Mutating a minibinder against a Spirochaetota ribosomal subunit interface protein

Target sequence: METTINAVGFELDKDQSDLISKKLERIKYADDLIVDLLFRVKEDKKYIFDTTVNFRWGMTAHVSAEDYEFASGLNKLIDILDQKVKKEKDKIQKK

Starting binder sequence: SREERRFLREVARELRRYVSNFANQLVENGEEVTERNKGWVFEMMIDYALFRAKKEGLESPEVIKAYVDIAKAALAKLPDLVARLRQ

Here is the predicted structure of the unmutated complex.
Amino acid sequence: METTINAVGFELDKDQSDLISKKLERIKYADDLIVDLLFRVKEDKKYIFDTTVNFRWGMTAHVSAEDYEFASGLNKLIDILDQKVKKEKDKIQKK
Amino acid sequence: SREERRFLREVARELRRYVSNFANQLVENGEEVTERNKGWVFEMMIDYALFRAKKEGLESPEVIKAYVDIAKAALAKLPDLVARLRQ
Repeated sequence: METTINAVGFELDKDQSDLISKKLERIKYADDLIVDLLFRVKEDKKYIFDTTVNFRWGMTAHVSAEDYEFASGLNKLIDILDQKVKKEKDKIQKK
Repeated sequence: SREERRFLREVARELRRYVSNFANQLVENGEEVTERNKGWVFEMMIDYALFRAKKEGLESPEVIKAYVDIAKAALAKLPDLVARLRQ
């Protein structure tokens, strides 16, 4: 899959960037299912994360999460993303 | 130290919140507690604690052992949390 990481309204520091990359590696089990993954984070009092996933069969999924703490919000997003990817995988592989 | 104790209390609170939220997600999705999702939860908790510890400069071996123990204790509650939510 192709992955793009954008920060809006602030600059990611190295620890933040490394944590995002580490967490996205946890989705690598779906590498053969996803064409593009667009990851965005913006800071406006809270950290607001969103991810757009373009699957190989043409479906696009969108997930989001937010938290005042960067690492907490990222955990929420990655949990939701994992659940969404597994659900969509099951739909295609059903039967 | 006092800074380390405050840090560890904050980590414990967040990790308990995280495990509780994860348990709710499992029940909502009709999923069981498995070795895969226990491993997932543990790694997510360790990553959180490590990120916080590095940011605050609290990386002594004693602090690391403490938040690993906190994460283990929080993870151990996952099966009971899921069971209670299913009743």

All structures and binding effects here are model predictions, not experimental findings.

The first candidate combines N29E, in the binder's first helix, with M44E, in its second, and is predicted to weaken binding sharply. Position 29 loses its hydrogen bond to target Gln83. Glu44 gives up methionine's packing against target Lys23 and Ile78, gaining a salt bridge to Arg26 but lying near the like-charged Asp79. Either mutation could be responsible, and the starting design remains the parent.

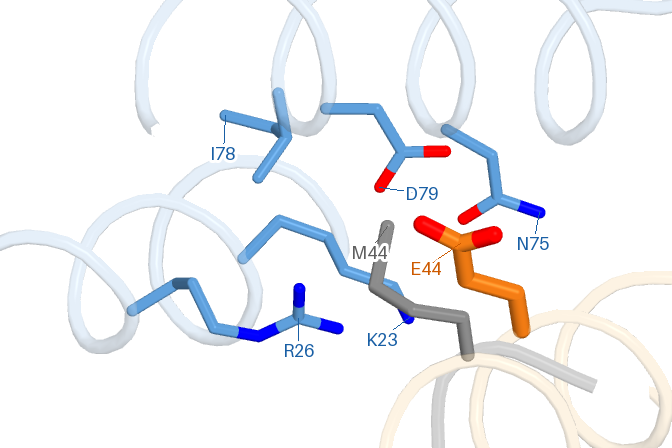
M44E, with the old side chain in gray, the new one in orange, and target Lys23, Arg26, Asn75, Ile78 and Asp79 in blue. The close-ups each come from a single predicted structure, whose polar contacts are dashed; some don't hold up in repeat predictions, and the text doesn't count them.

F22W with K54E scores far below the parent, and no reliable complex emerges. In the parent, Phe22 rests against target Asp79 and Lys54 pairs with target Asp15. Tryptophan may be too bulky, and glutamate could repel Asp15, but the effects cannot be separated.

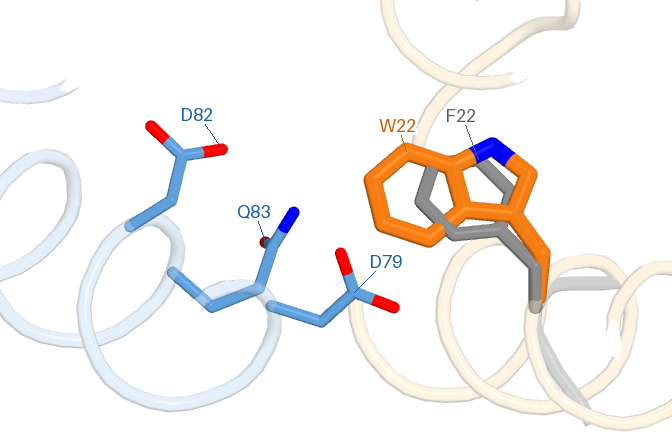
F22W laid onto the parent's pose, with target Asp79, Asp82 and Gln83.

Together, E14Y and D47Q are predicted to impair binding severely. The model cannot place this binder with confidence. Tyrosine replaces a glutamate that hydrogen-bonds to target Ser72, while neutral glutamine cannot reproduce the salt bridges from Asp47 to target Lys22 and Lys23.

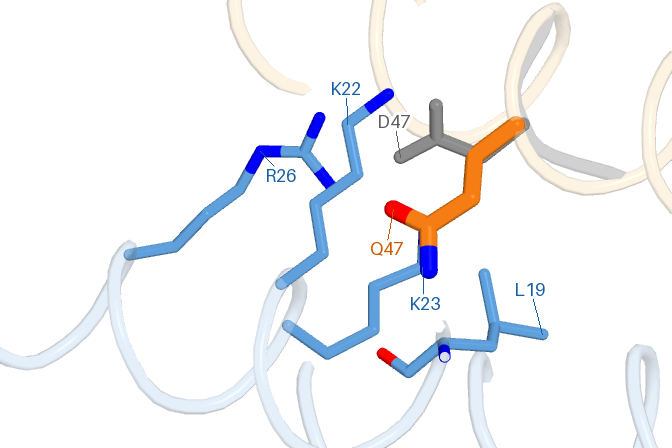
D47Q laid onto the parent's pose, with target Leu19, Lys22, Lys23 and Arg26.

F22M alone also scores far below the parent, again without a dependable binding mode. Methionine is hydrophobic but flexible, which suggests that the rigid, flat ring of Phe22 matters where the first helix meets target Asp79.

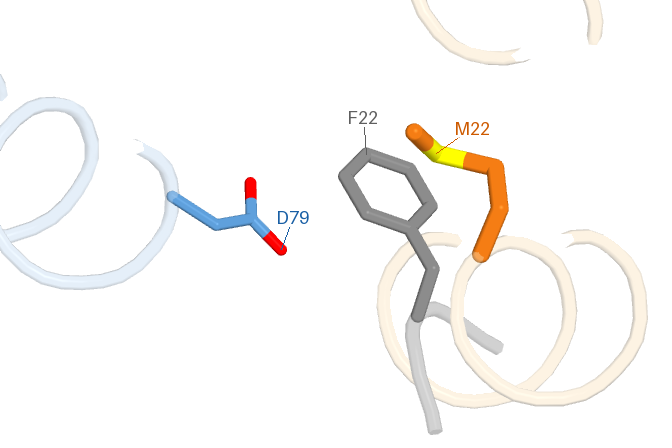
F22M beside target Asp79.

R52K, in the second helix, is predicted to improve binding. Lysine keeps arginine's salt bridge to Glu69, on a target loop, and binder Gln25 now packs against and hydrogen-bonds to target Gln83. The shorter side chain may let the binder settle differently, though the local contact does not explain the gain. This candidate becomes the parent.

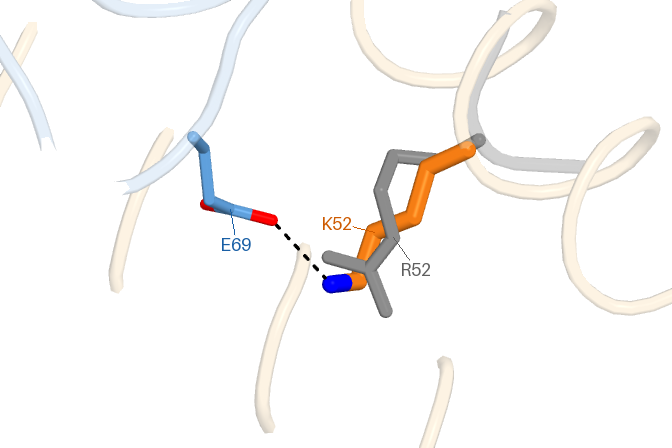
R52K beside target Glu69.

Pairing E14S with F22I is predicted to weaken binding greatly. Serine relieves Glu14's proximity to the like-charged target Glu69 but loses the hydrogen bond to Ser72, and the branched Ile22 hardly reaches target Asp79. Binder Arg17 also loses its salt bridge to target Asp67, so the first helix appears to loosen at several points.

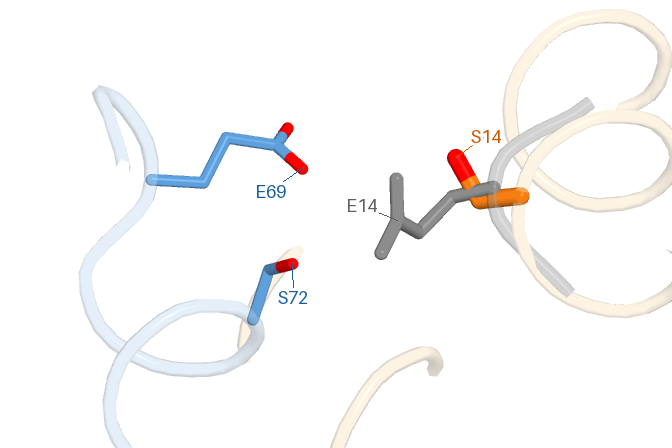
E14S with target Glu69 and Ser72.

The candidate carrying R17W and D47E scores far below the parent, and its placement is uncertain. Tryptophan removes the charge that pairs with Asp67 on a target strand. Glu47 stays negative but is longer than aspartate, which might misalign it with target Lys22 and Lys23. Neither effect is isolated.

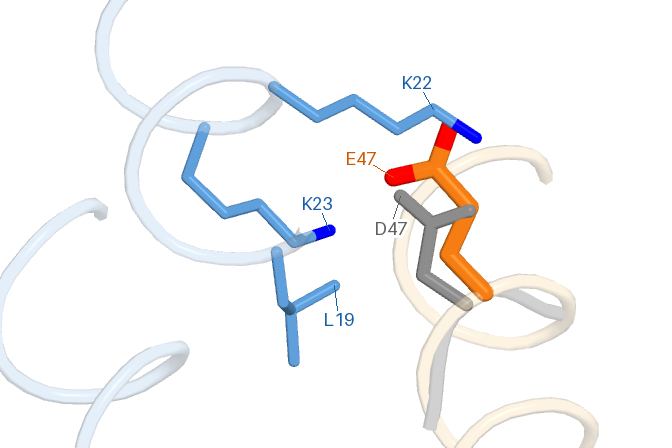
D47E laid onto the parent's pose, with target Leu19, Lys22 and Lys23.

W40Y with M44D leaves predicted binding about unchanged. Tyr40 stays against target Arg26 but lacks tryptophan's contacts with Ile78, Asp79 and Asp82. Asp44 also leaves target Ile78, while forming salt bridges to Lys23 and Arg26, and binder Glu43 picks up target Lys22. Charge pairing on this basic patch plausibly offsets the lost packing and the lost bridge from binder Arg17 to target Asp67. The parent is kept.

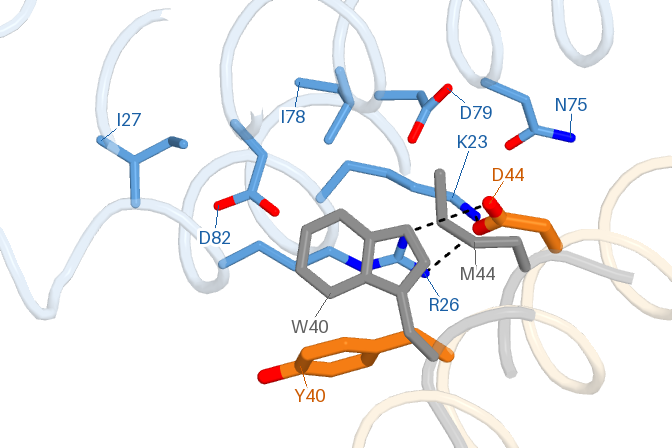
M44D and W40Y with target Lys23, Arg26, Ile27, Asn75, Ile78, Asp79 and Asp82.

Y18K plus D47W is predicted to impair binding heavily. No trustworthy complex is obtained. The parent's Tyr18 packs against and hydrogen-bonds to target Asp79, and its Asp47 pairs with target Lys22 and Lys23. Losing that ring and putting a large neutral group against the lysines could both be costly.

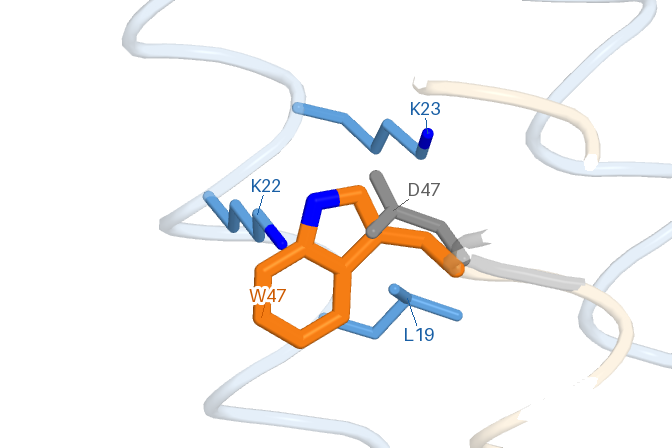
D47W laid onto the parent's pose, with target Leu19, Lys22 and Lys23.

On its own, K52Y scores far below the parent. The model finds no convincing arrangement of the chains. Arginine and lysine both form a salt bridge with target Glu69 and tyrosine cannot, so this position probably needs a positive charge.

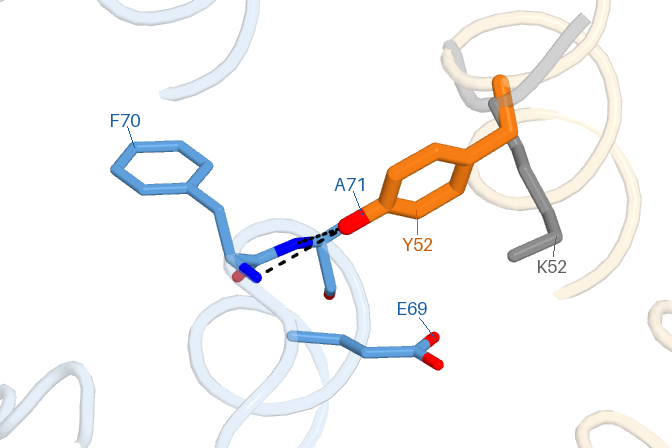
K52Y with target Glu69, Phe70 and Ala71.

E14P and K54R together are predicted to weaken binding substantially. Pro14 makes no lasting target contact and may distort the first helix, where Arg17 loses target Asp67. Arg54 keeps the charge of lysine yet only grazes target Asp15. A new salt bridge from binder Lys55 to target Asp13 apparently does not compensate.

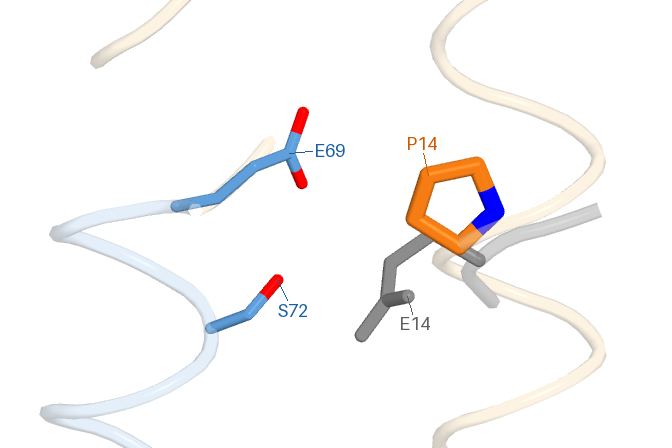
E14P with target Glu69 and Ser72.

W40H with K55R, both in the second helix, is predicted to strengthen binding. His40 gives up tryptophan's packing on target Ile78 and Asp82, but keeps the hydrogen bond to Asp79 and adds one to Arg26. A compact ring that can donate and accept hydrogen bonds seems suited to these oppositely charged neighbors. Arg55 forms a salt bridge with Asp13 on a target loop, where the parent's lysine has no stable partner. Binder Glu43 gains target Lys22, while binder Arg36 loses target Asp82. Neither mutation can take sole credit, and both pass into the new parent.

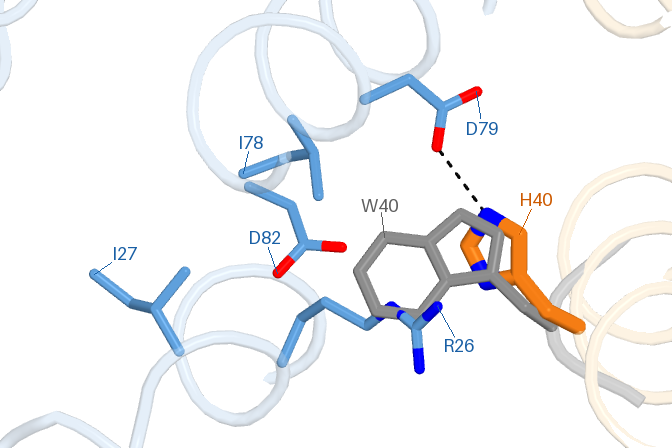
W40H with target Arg26, Ile27, Ile78, Asp79 and Asp82.

E14H scores below this parent. Histidine removes a negative charge near target Asp67 and Glu69, but only packs against Ser72 instead of hydrogen-bonding to it. Binder Arg17 loses target Asp67 as well. Glu14 may help position this end of the helix despite its acidic surroundings.

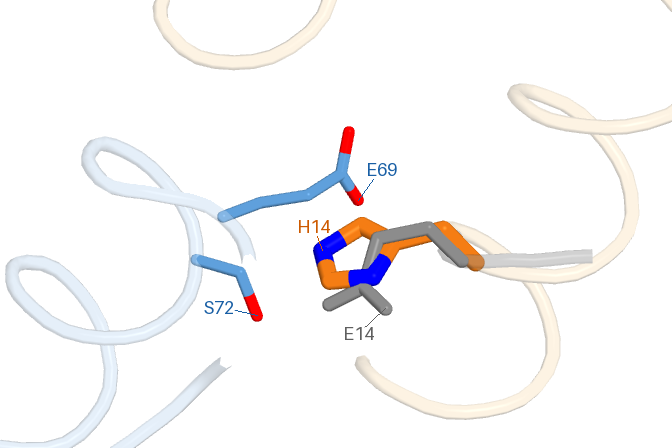
E14H with target Glu69 and Ser72.

A large drop in predicted binding follows from Y18K with N37V. The binder shifts, and Lys18 hydrogen-bonds to target Ser72 in place of tyrosine's contacts with Asn75 and Asp79. Binder position 37 has no persistent target contact before or after. Losing Tyr18 is the more obvious suspect, though valine could affect the binder's own fold.

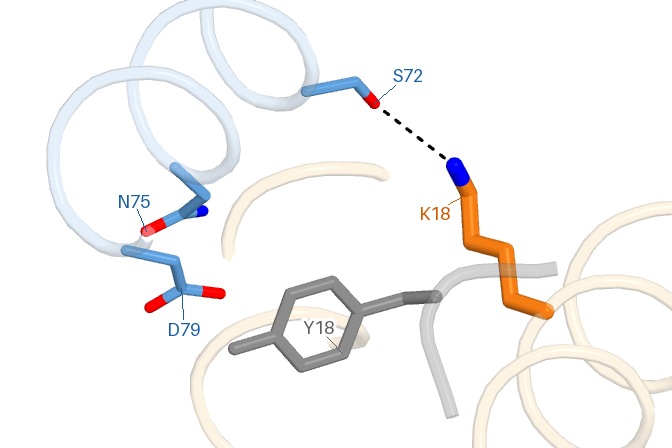
Y18K with target Ser72, Asn75 and Asp79.

The single mutation F22L is predicted to impair binding strongly. Leucine does not hold contact with the target, and binder Tyr18 leaves target Asp79 for hydrogen bonds to Ser72 and Asn75. The phenyl ring may therefore also keep Tyr18 in place, a job that hydrophobicity alone does not seem to do.

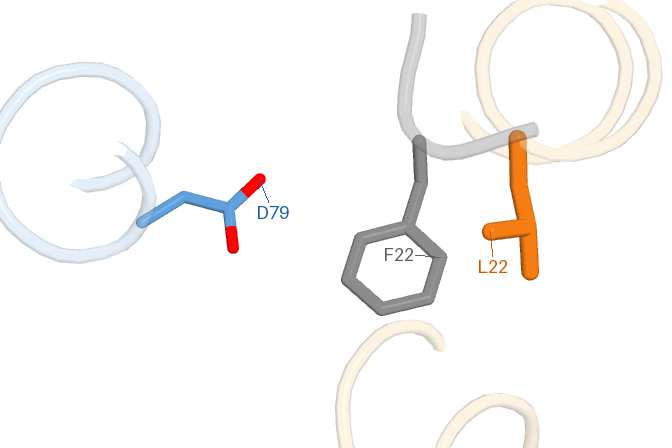
F22L beside target Asp79.

Y18K combined with M44D scores below the parent. Lys18 forms a salt bridge with target Asp79, but tyrosine's packing is gone and binder Phe22 loses Asp79. Asp44 bridges to target Lys23 and Arg26 while leaving Ile78 and sitting near the like-charged Asp79. The new charge pairs apparently fall short of replacing the packing, and the parent stays.

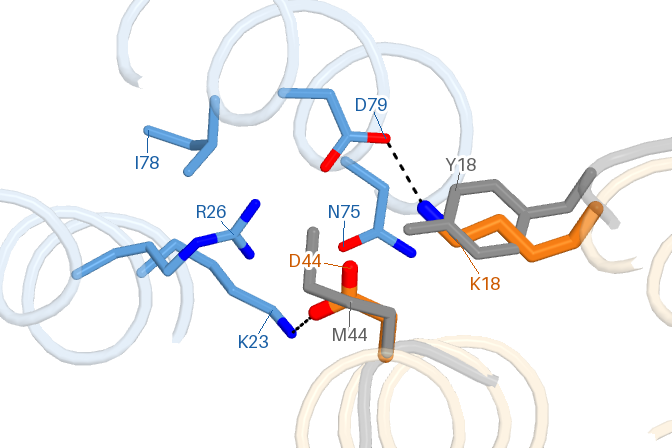
M44D and Y18K with target Lys23, Arg26, Asn75, Ile78 and Asp79.

The best design carries W40H, R52K and K55R. It is predicted to bind far better than the starting design, with a confidently modelled interface.

Final binder sequence: SREERRFLREVARELRRYVSNFANQLVENGEEVTERNKGHVFEMMIDYALFKAKREGLESPEVIKAYVDIAKAALAKLPDLVARLRQ

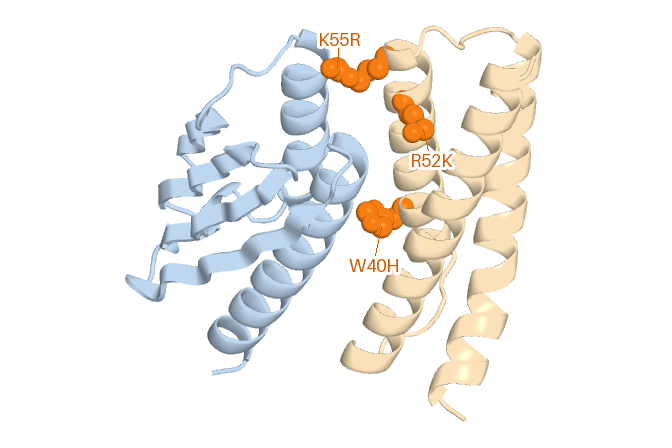
The final complex, with the target in pale blue, the binder in pale orange and the side chains that differ from the start as orange spheres.

On the binder's first helix, the predictions favor Tyr18 and Phe22 against target Asp79, with Glu14 hydrogen-bonding to Ser72 and Arg17 paired with Asp67. On the second, they favor charges that complement the target: Glu43 and Asp47 at its Lys22 and Lys23 patch, and Lys52, Lys54 and Arg55 facing Glu69, Asp15 and Asp13. His40, tested only with Arg55, offers a small polar ring to target Arg26 and Asp79. Binder Met44 packs on target Ile78, although aspartate is tolerated there alongside Tyr40. Binder Tyr48 and Phe51, never mutated, supply aromatic packing around target Ala71, with Phe51 also covering Leu19 and Phe70.

The clearest changes to avoid, each predicted to be harmful alone, are methionine or leucine at binder position 22, tyrosine at 52 and histidine at 14. Every candidate replacing binder Tyr18, Asp47 or Lys54 also scores lower, even when the charge is conserved, but each carries a second mutation, so those preferences are less certain.